# Shaping a nanobody against a BrnT family toxin

The nanobody covers a patch of a bacterial BrnT family toxin where a β-strand lies beside a helix near the C-terminus. This surface offers exposed backbone, hydrophobic side chains and several charges.

Target sequence: MSAFEYDEAKSQANLEKHGISFSDAQAIWADPDALEVQARSEDEPRFLVIGMIGQKHWSAVVTYRGTITRLISVRRSRKSEVYLYES

Starting nanobody: QVQLQESGGGLEQPGGSLRLSCATSGVISAFARVGWYRQAPGKQRELVATFEVFGGIKYADFVEGRFTISRDNAKNTVYLQMNGLRPEDTAVYYCHAEGVRRLNKPPPEYWGQGTQVTVSS

Modelled complex:
């Protein structure tokens, strides 16, 4: 079972901007075909997790704190990210 | 599966140039990473330069602006332009590709056979 953490205010802003809260975005991790690619970062490693919720592809920027996944932002996947997911 | 074939290695003088090519049987934009590593005798294999699918281009510090990685997506080919060659650049240069990682699996990795670069001392 994965454990998640996030800033509640950022989750609400993400819902307003991108149409999904970080709570609902956790369903990305229920996708057995979800993938992870390292994203650009300066200090702490960041990752892009791409998966489906229903018929839509979502991309989450995360970092890892031990076994805890910290959600940074979530948005609809771009075409290049969908391409990687479907590859 | 994915096959990588390097070419362009050889013998060069210090300060000289070489251009390495890596032909891939895979689609370059479908890799999480694709680029070049090198291994000198008795040393560990080390990154030289790589494209990262969402992170741009990464160069090892020792490159110091002397090498340039490039690609031609239509030809599924990656290049390494090596200028200002030094004797310490002598190594076997390997093309490397890393596929995307599914959350429950390690990423697939692919290696070429390598091409020898020798810079006279």
């Amino acid at each position: 079972m994965s454990a998640f953490e996030y800033d509640e205010a950022k989750s609400q802003a993400n819902l307003e901007k991108h149409g999904i809260s970080f709570s609902d975005a956790q369903a990305i991790w229920a996708d057995p075909d979800a993938l992870e690619v390292q994203a650009r970062s300066e200090d702490e490693p960041r990752f892009l997790v791409i998966g489906m919720i229903g018929q839509k592809h979502w991309s989450a920027v995360v970092t890892y704190r031990g076994t805890i996944t910290r959600l940074i932002s979530v948005r609809r996947s771009r075409k290049s990210e969908v391409y990687l997911y479907e590859s | 599966q994915v096959q990588l074939q390097e070419s362009g290695g050889g013998l060069e003088q210090p300060g000289g140039s070489l251009r390495l090519s890596c032909a891939t049987s895979g689609v370059i934009s479908a890799f999480a990473r694709v680029g070049w590593y090198r291994q000198a005798p008795g040393k560990q294999r080390e990154l030289v330069a790589t494209f990262e699918v969402f992170g741009g281009i990464k160069y090892a510090d020792f490159v110091e602006g002397r090498f340039t990685i490039s690609r031609d997506n239509a030809k599924n080919t990656v290049y390494l332009q090596m200028n200002g060659l030094r004797p310490e650049d002598t190594a076997v240069y390997y093309c490397h590709a890393e596929g995307v990682r599914r959350l429950n699996k390690p990423p697939p990795e692919y290696w070429g056979q390598g091409t020898q670069v020798t810079v006279s001392s």

All structures and binding effects here are computed, so experiments might show something different. Residues are numbered sequentially along each chain, without an antibody numbering scheme. Each mutant is made from and compared with the parent sequence, meaning the best design so far.

## 1. L103P

Suppose L103P is introduced into CDR3. What happens to binding?

Predicted binding decreases. Binder Leu103 forms a backbone hydrogen bond with target Ala34 and rests against Ala34 and Glu36, whereas the mutant has no reliable placement. Proline lacks an amide hydrogen and restricts the backbone, which may disrupt that pairing.

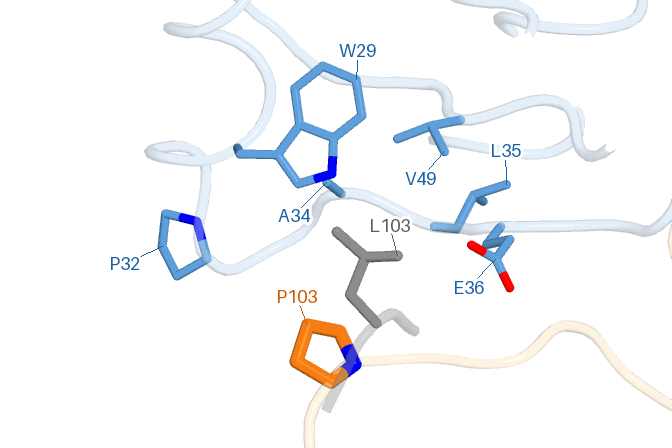
L103P, with the old side chain gray, the new one orange, and target residues including Ala34, Leu35 and Glu36 blue. Here and below, any dashes link polar atoms that lie close in one sampled model; only those that persist from model to model count as bonds in the text.

## 2. A30G and N104Y

Is it true that A30G with N104Y would impair recognition?

No, predicted recognition stays about steady. In CDR1, Ala30 lies against target Tyr83, while Gly30 only grazes target Leu84. In CDR3, Asn104 has no lasting contact, while Tyr104 hydrogen-bonds to the backbone of target Trp29. The loss and gain may cancel, or both may matter little. The parent sequence stays.

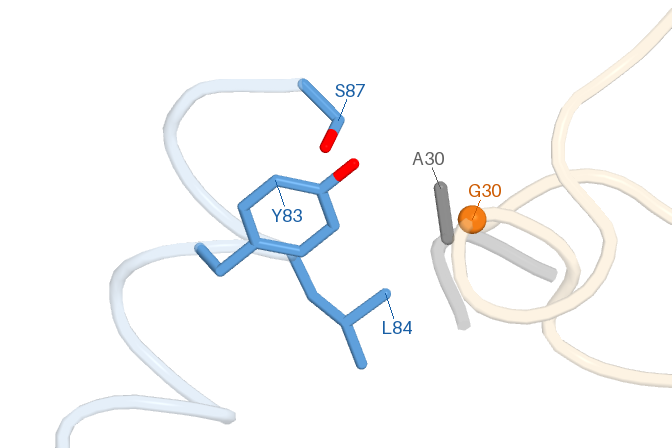
A30G beside target Tyr83, Leu84 and Ser87.

## 3. V27K and R101W

What is the expected outcome of V27K with R101W?

Probably diminished binding. Binder Val27 only brushes target Tyr83, but binder Arg101 holds target Glu36 through a backbone hydrogen bond and a salt bridge. The mutant cannot be placed with confidence. Losing the charge pair is a plausible cause, though neither change is tested alone.

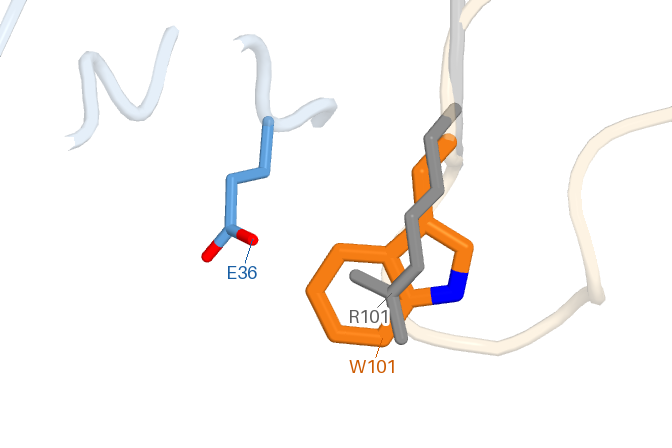
R101W beside target Glu36.

## 4. R33K and F54S

Do R33K and F54S leave binding unchanged?

No, modelled binding goes down. Binder Arg33 hydrogen-bonds to target Gln38, and Phe54 in CDR2 nestles among target Val37, Leu48, Glu81 and Leu84. The mutant's bound arrangement is uncertain. Lysine has less reach than arginine and serine cannot cover a hydrophobic patch, so either could contribute.

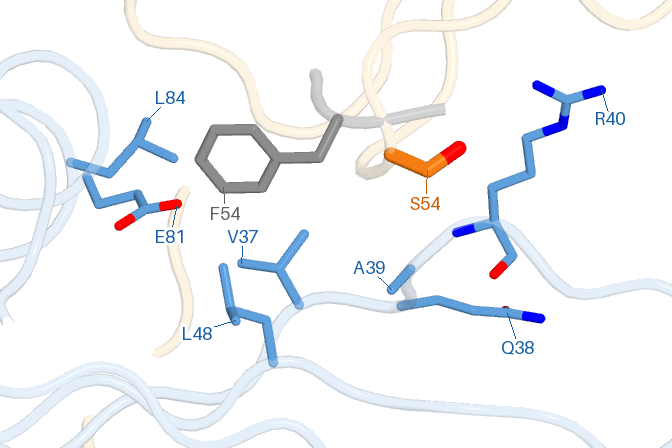
F54S, with the mutant laid onto the earlier design's pose, near target Val37, Leu48, Glu81 and Leu84.

## 5. S29V

What happens to binding if CDR1 receives S29V?

It is predicted to decrease. Binder Ser29 only skims target Tyr83 and Leu84, yet the valine mutant yields no dependable complex. These faint contacts do not explain the loss.

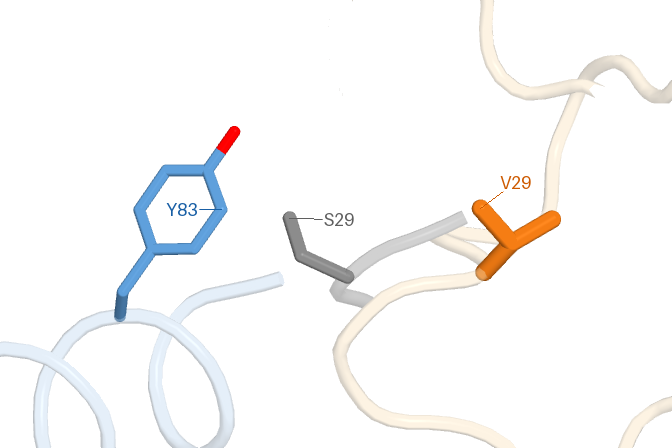
S29V beside target Tyr83.

## 6. N104P

Would N104P impair recognition of the target?

No, recognition is predicted to improve, and this mutant becomes the parent sequence. Neither asparagine nor proline at binder position 104 keeps a steady target contact. Elsewhere, binder Phe54 gains packing against target Ser80 and binder Arg101 against target Glu36, while binder Leu103 loses its packing against target Ala34. Proline may help indirectly by stiffening CDR3 in a suitable shape.

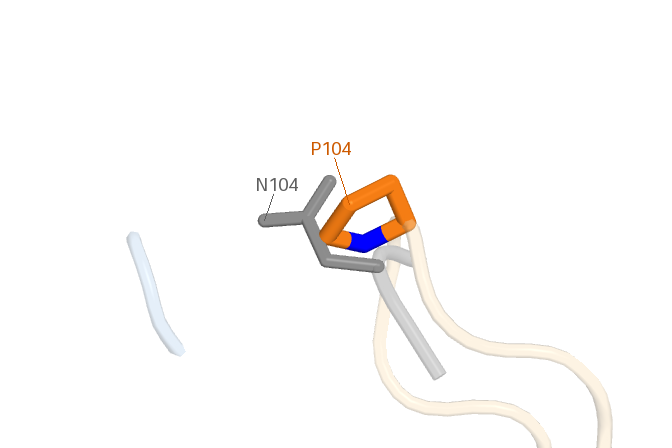
N104P, with no target residue close enough to be drawn.

## 7. L103G

What binding outcome should be expected from L103G?

Probably weaker binding. Binder Leu103 bonds to the backbone of target Ala34 and leans on Glu36, whereas Gly103 hardly meets Ala34. The bond from binder Arg33 to target Gln38 also disappears, and binder Phe54 trades target Ser80 for Ile50. Glycine can form backbone hydrogen bonds, so the leucine side chain probably helps hold this segment in position.

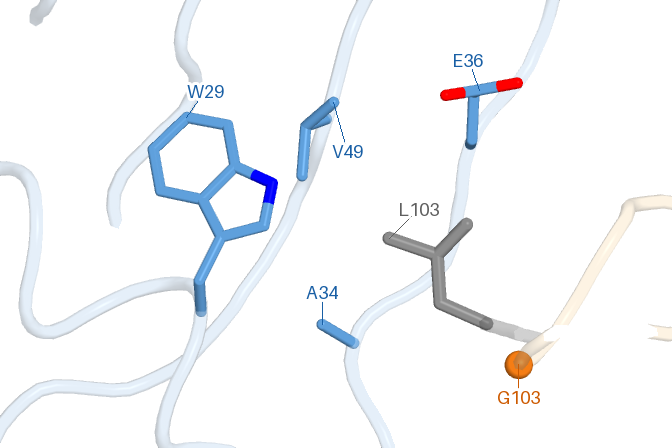
L103G near target Trp29, Ala34, Glu36 and Val49.

## 8. F54N

Does F54N leave binding unchanged?

No, predicted binding falls sharply. The ring of binder Phe54 spans target Val37 and Leu48 on the strands and Ser80, Glu81 and Leu84 on the helix. With asparagine, no convincing placement emerges. A small polar amide appears poorly suited to this largely hydrophobic hollow.

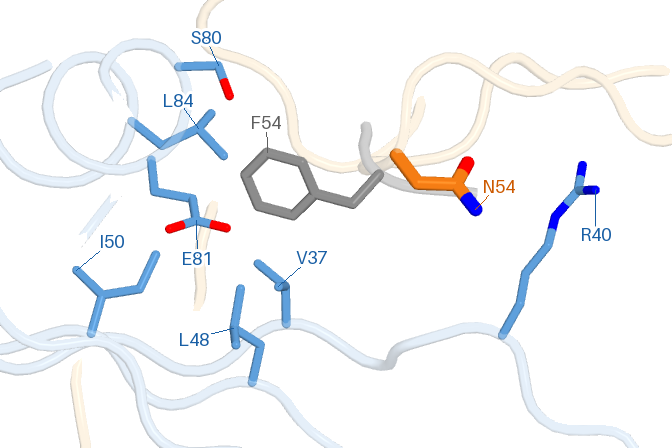
F54N among target Val37, Leu48, Ile50, Ser80, Glu81 and Leu84.

## 9. F54T

Suppose the change is F54T. How does binding respond?

Computed binding decreases greatly. Threonine replaces the same ring between the target's strands and helix, and the binder's position again becomes uncertain. Its methyl group probably supplies too little nonpolar surface to stand in for phenylalanine.

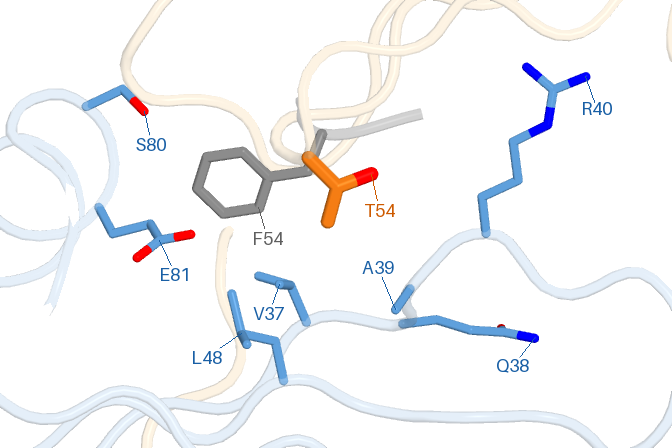
F54T among target Val37, Leu48, Ser80 and Glu81.

## 10. G56Q and L103T

G56Q with L103T would impair recognition: true or false?

True, predicted recognition is badly impaired. Binder Gly56 lightly touches target Arg40, while binder Leu103 engages target Ala34 and Glu36. The mutant gives no trustworthy contacts to compare. Glutamine may crowd CDR2, or threonine may support CDR3 less well than leucine, but their effects cannot be separated.

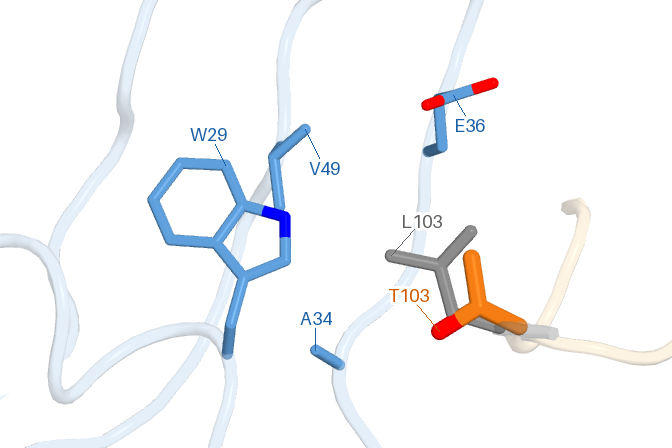
L103T near target Trp29, Ala34, Glu36 and Val49.

## 11. E52Y and K58D

What is the expected outcome of E52Y with K58D in CDR2?

Binding is predicted to improve greatly, and both changes enter the parent sequence. Neither Glu52 nor Lys58 has a steady partner on the target. Now binder Tyr52 lies along target Gln38, Ala39 and Arg40, and binder Asp58 presses against that arginine and forms a salt bridge with it. Binder Ala32 and Phe54 also gain contacts with target Val37 and Ile50, respectively.

A broad ring and a negative charge plausibly suit the long, positive side chain of target Arg40. This mutant alone cannot divide the credit between them.

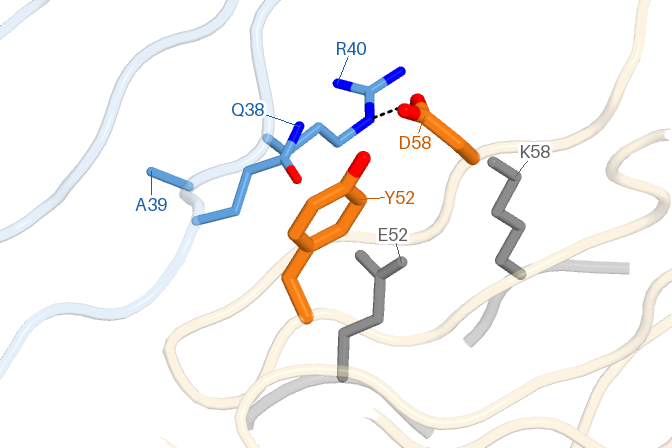
E52Y and K58D beside target Gln38, Ala39 and Arg40.

## 12. A30R

Is binding the same after A30R?

No, predicted binding goes up, and the change is carried forward. Binder Ala30 by now only grazes target Leu84, whereas Arg30 rests against Ser87, the target's last residue. The longer side chain may help by reaching surface that alanine cannot.

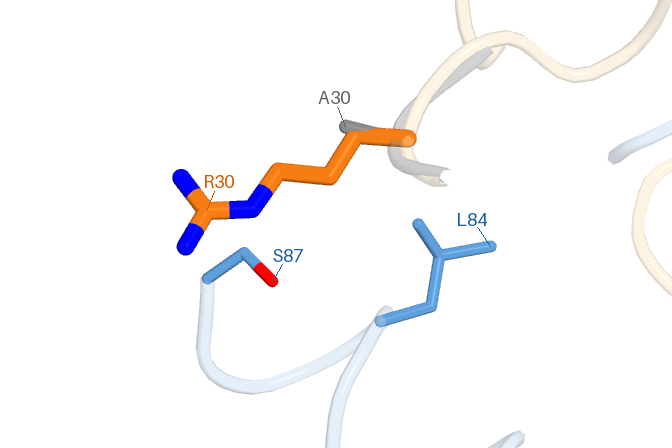
A30R beside target Leu84 and Ser87.

## 13. Y52E and V53P

If Y52E and V53P are introduced together, what happens to binding?

It drops steeply in the prediction. Binder Glu52 retains only a faint touch on target Arg40, and Pro53 merely brushes target Val37 and Gln38, where Val53 sits against Val37. Binder Ala32, Phe54 and Asp58 also lose some packing. New hydrogen bonds from binder Arg33 and Arg102 to the target backbone do not compensate. Both the missing ring and proline's constraint on CDR2 could be responsible.

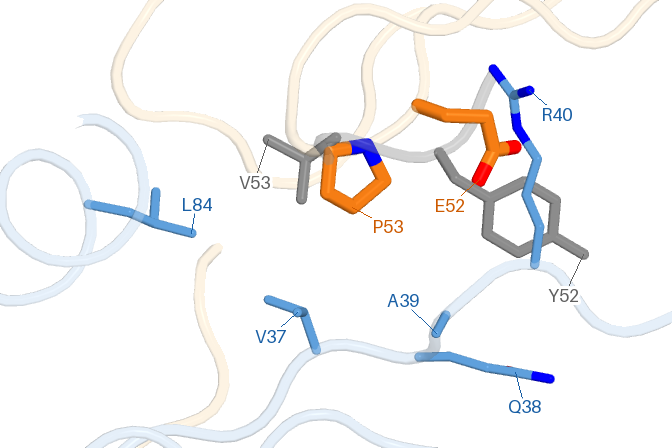
Y52E and V53P near target Val37, Gln38, Ala39 and Arg40.

## 14. R30L and Y52E

Is it true that R30L with Y52E would impair recognition?

Yes, modelled recognition suffers greatly. Binder Leu30 keeps the contact with target Ser87 and adds Tyr83 and Leu84. However, binder Glu52 again scarcely reaches target Arg40, binder Asp58 loses its packing there, and binder Ala32 and Val53 lose theirs on target Val37. Y52E is shared with the previous mutant, which suggests that tyrosine matters, although neither isolates it.

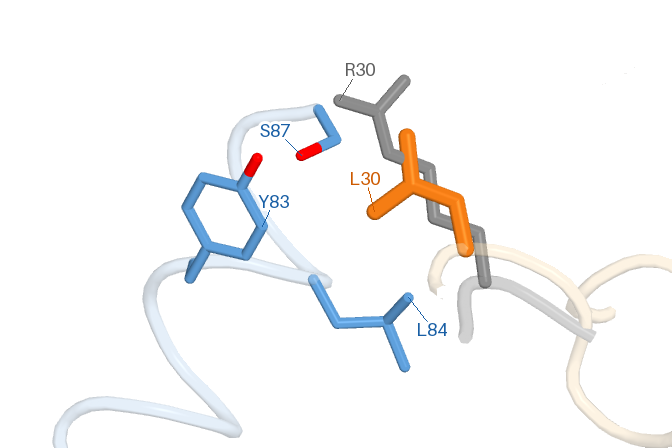
R30L beside target Tyr83, Leu84 and Ser87.

## 15. R33Y

What is R33Y expected to do to binding?

Probably diminish it greatly. Binder Arg33 has only a glancing contact with target Gln38 in this parent sequence. Tyr33 settles against Gln38, but binder Tyr52 loses its own contact there. The rings may compete for the same surface, although this exchange alone hardly explains so large a loss.

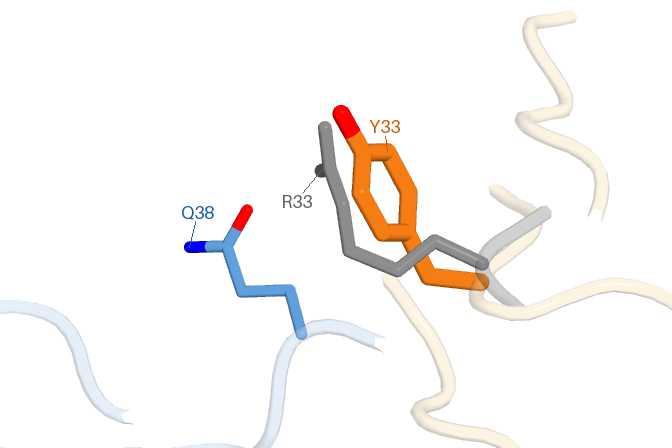
R33Y beside target Gln38.

## 16. Y52W and V100K

Do Y52W and V100K leave binding unchanged?

No, computed binding goes far down. Binder Trp52 touches the same target residues as tyrosine. In CDR3, Val100 sits against target Val37 and Leu84, while Lys100 exchanges Val37 for Leu35 and hydrogen-bonds to target Leu84 and Ser87. Binder Val53 and Phe54 lose contact with target Val37 and Ile50, respectively.

Placing a charge among hydrophobic residues may cost more than the new bonds return, though tryptophan's bulk could also contribute.

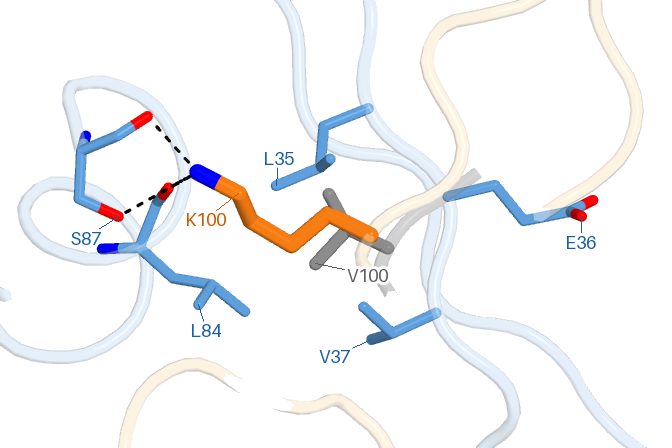
V100K among target Leu35, Val37, Leu84 and Ser87.

## 17. Y52H and F54V

Suppose Y52H is combined with F54V. What happens to binding?

Predicted binding decreases markedly. Binder His52 keeps target Arg40 but gives up Gln38 and Ala39. Binder Val54 retains target Val37 and Leu48 and adds Ala39 and a backbone hydrogen bond with Arg40, yet loses Ile50 and all its helix contacts. Both replacements are smaller, and the lost coverage at either site may explain the result.

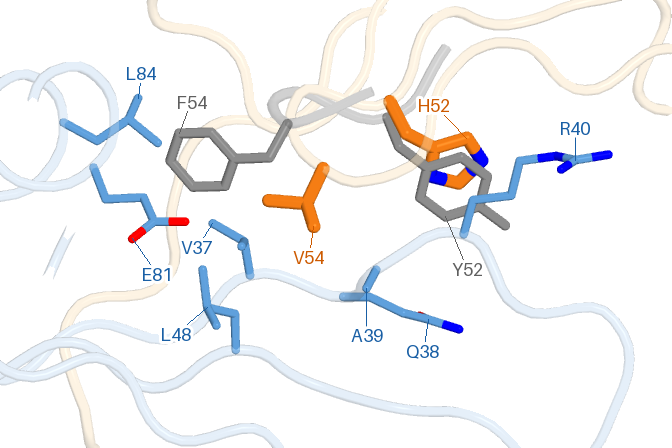
F54V and Y52H near target Val37, Ala39, Arg40, Leu48 and Leu84.

## 18. Y52F and R101K

Would Y52F with R101K impair recognition?

Yes, recognition is predicted to weaken. Binder Phe52 preserves the contacts with target Gln38, Ala39 and Arg40, and binder Lys101 preserves the backbone bond, packing and salt bridge with target Glu36. Binder Asp58 loses packing against target Arg40, while binder Arg102 gains a bond to the backbone of target Tyr85. These contacts explain little, though tyrosine's hydroxyl or arginine's broader charged group may matter.

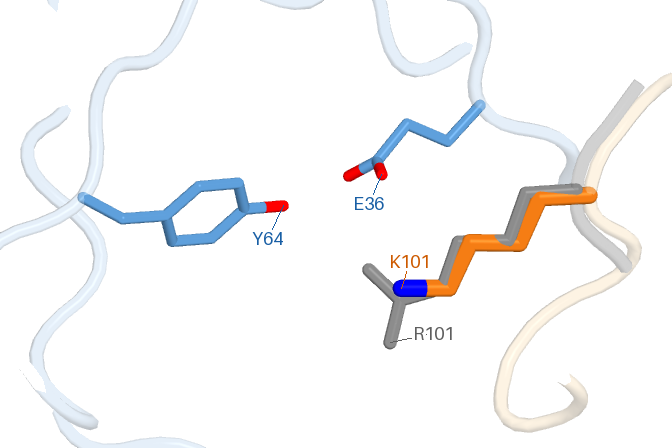
R101K near target Glu36 and Tyr64.

## 19. V53L and P107T

What is the expected outcome of V53L with P107T?

Probably improved binding, so both changes are kept. Binder Val53 contacts target Val37, whereas the longer Leu53 meets target Leu84. Binder Pro107 has no steady contact, and Thr107 just brushes target Glu36. Binder Arg30 loses its packing against target Ser87. A better hydrophobic fit is plausible, but so is an altered CDR3 shape.

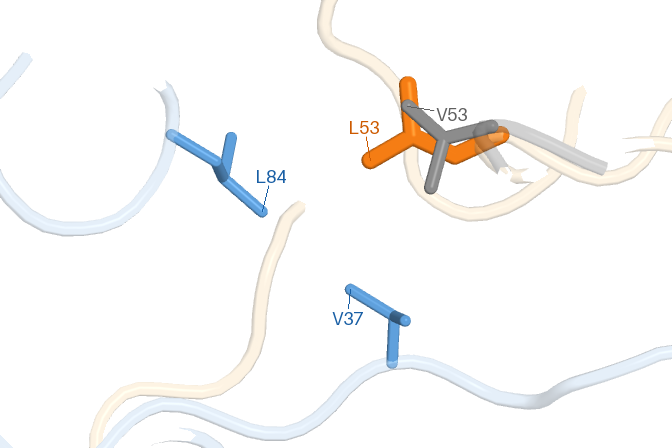
V53L beside target Val37 and Leu84.

## What this target wants from a binder

Mutant 19 is the best design overall, with predicted binding far better than the start and a confidently modelled interface. It carries A30R, E52Y, V53L, K58D, N104P and P107T.

Final nanobody: QVQLQESGGGLEQPGGSLRLSCATSGVISRFARVGWYRQAPGKQRELVATFYLFGGIDYADFVEGRFTISRDNAKNTVYLQMNGLRPEDTAVYYCHAEGVRRLPKPTPEYWGQGTQVTVSS

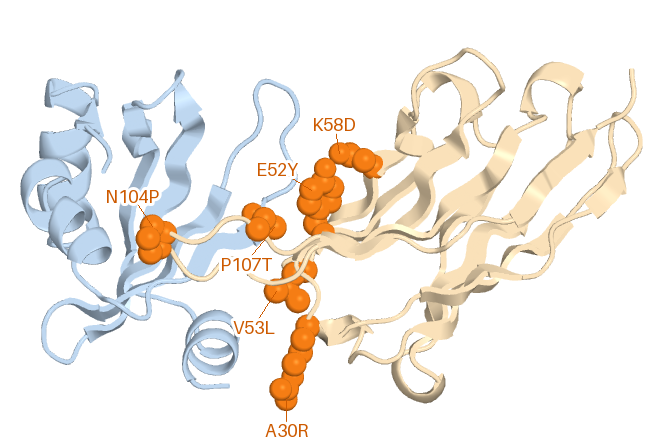
The whole final complex, with the target pale blue, the binder pale orange, and side chains that differ from the start as orange spheres.

The predictions favor a hydrophobic center, with binder Phe54 bridging the target's strands and helix, and binder Leu53 and Val100 against target Leu84. Beside it, they favor binder Tyr52 and Asp58 together, supplying a ring and a negative charge to target Arg40.

In CDR3, they favor Arg101 and Leu103, which pair with the backbone of target Glu36 and Ala34 while adding a salt bridge and packing, followed by proline at position 104. In CDR1, they favor Arg30 near the end of the target helix and Arg33 at target Gln38.

The predictions disfavor small polar residues at binder position 54, glycine or proline at 103, tyrosine at 33 and valine at 29. Replacing binder Tyr52, Val100 or Arg101 also looks unfavorable, though that evidence comes only from paired changes. Added hydrogen bonds do not rescue the mutants that give up central packing, so the predictions favor preserving that packing while extending contact at its edges.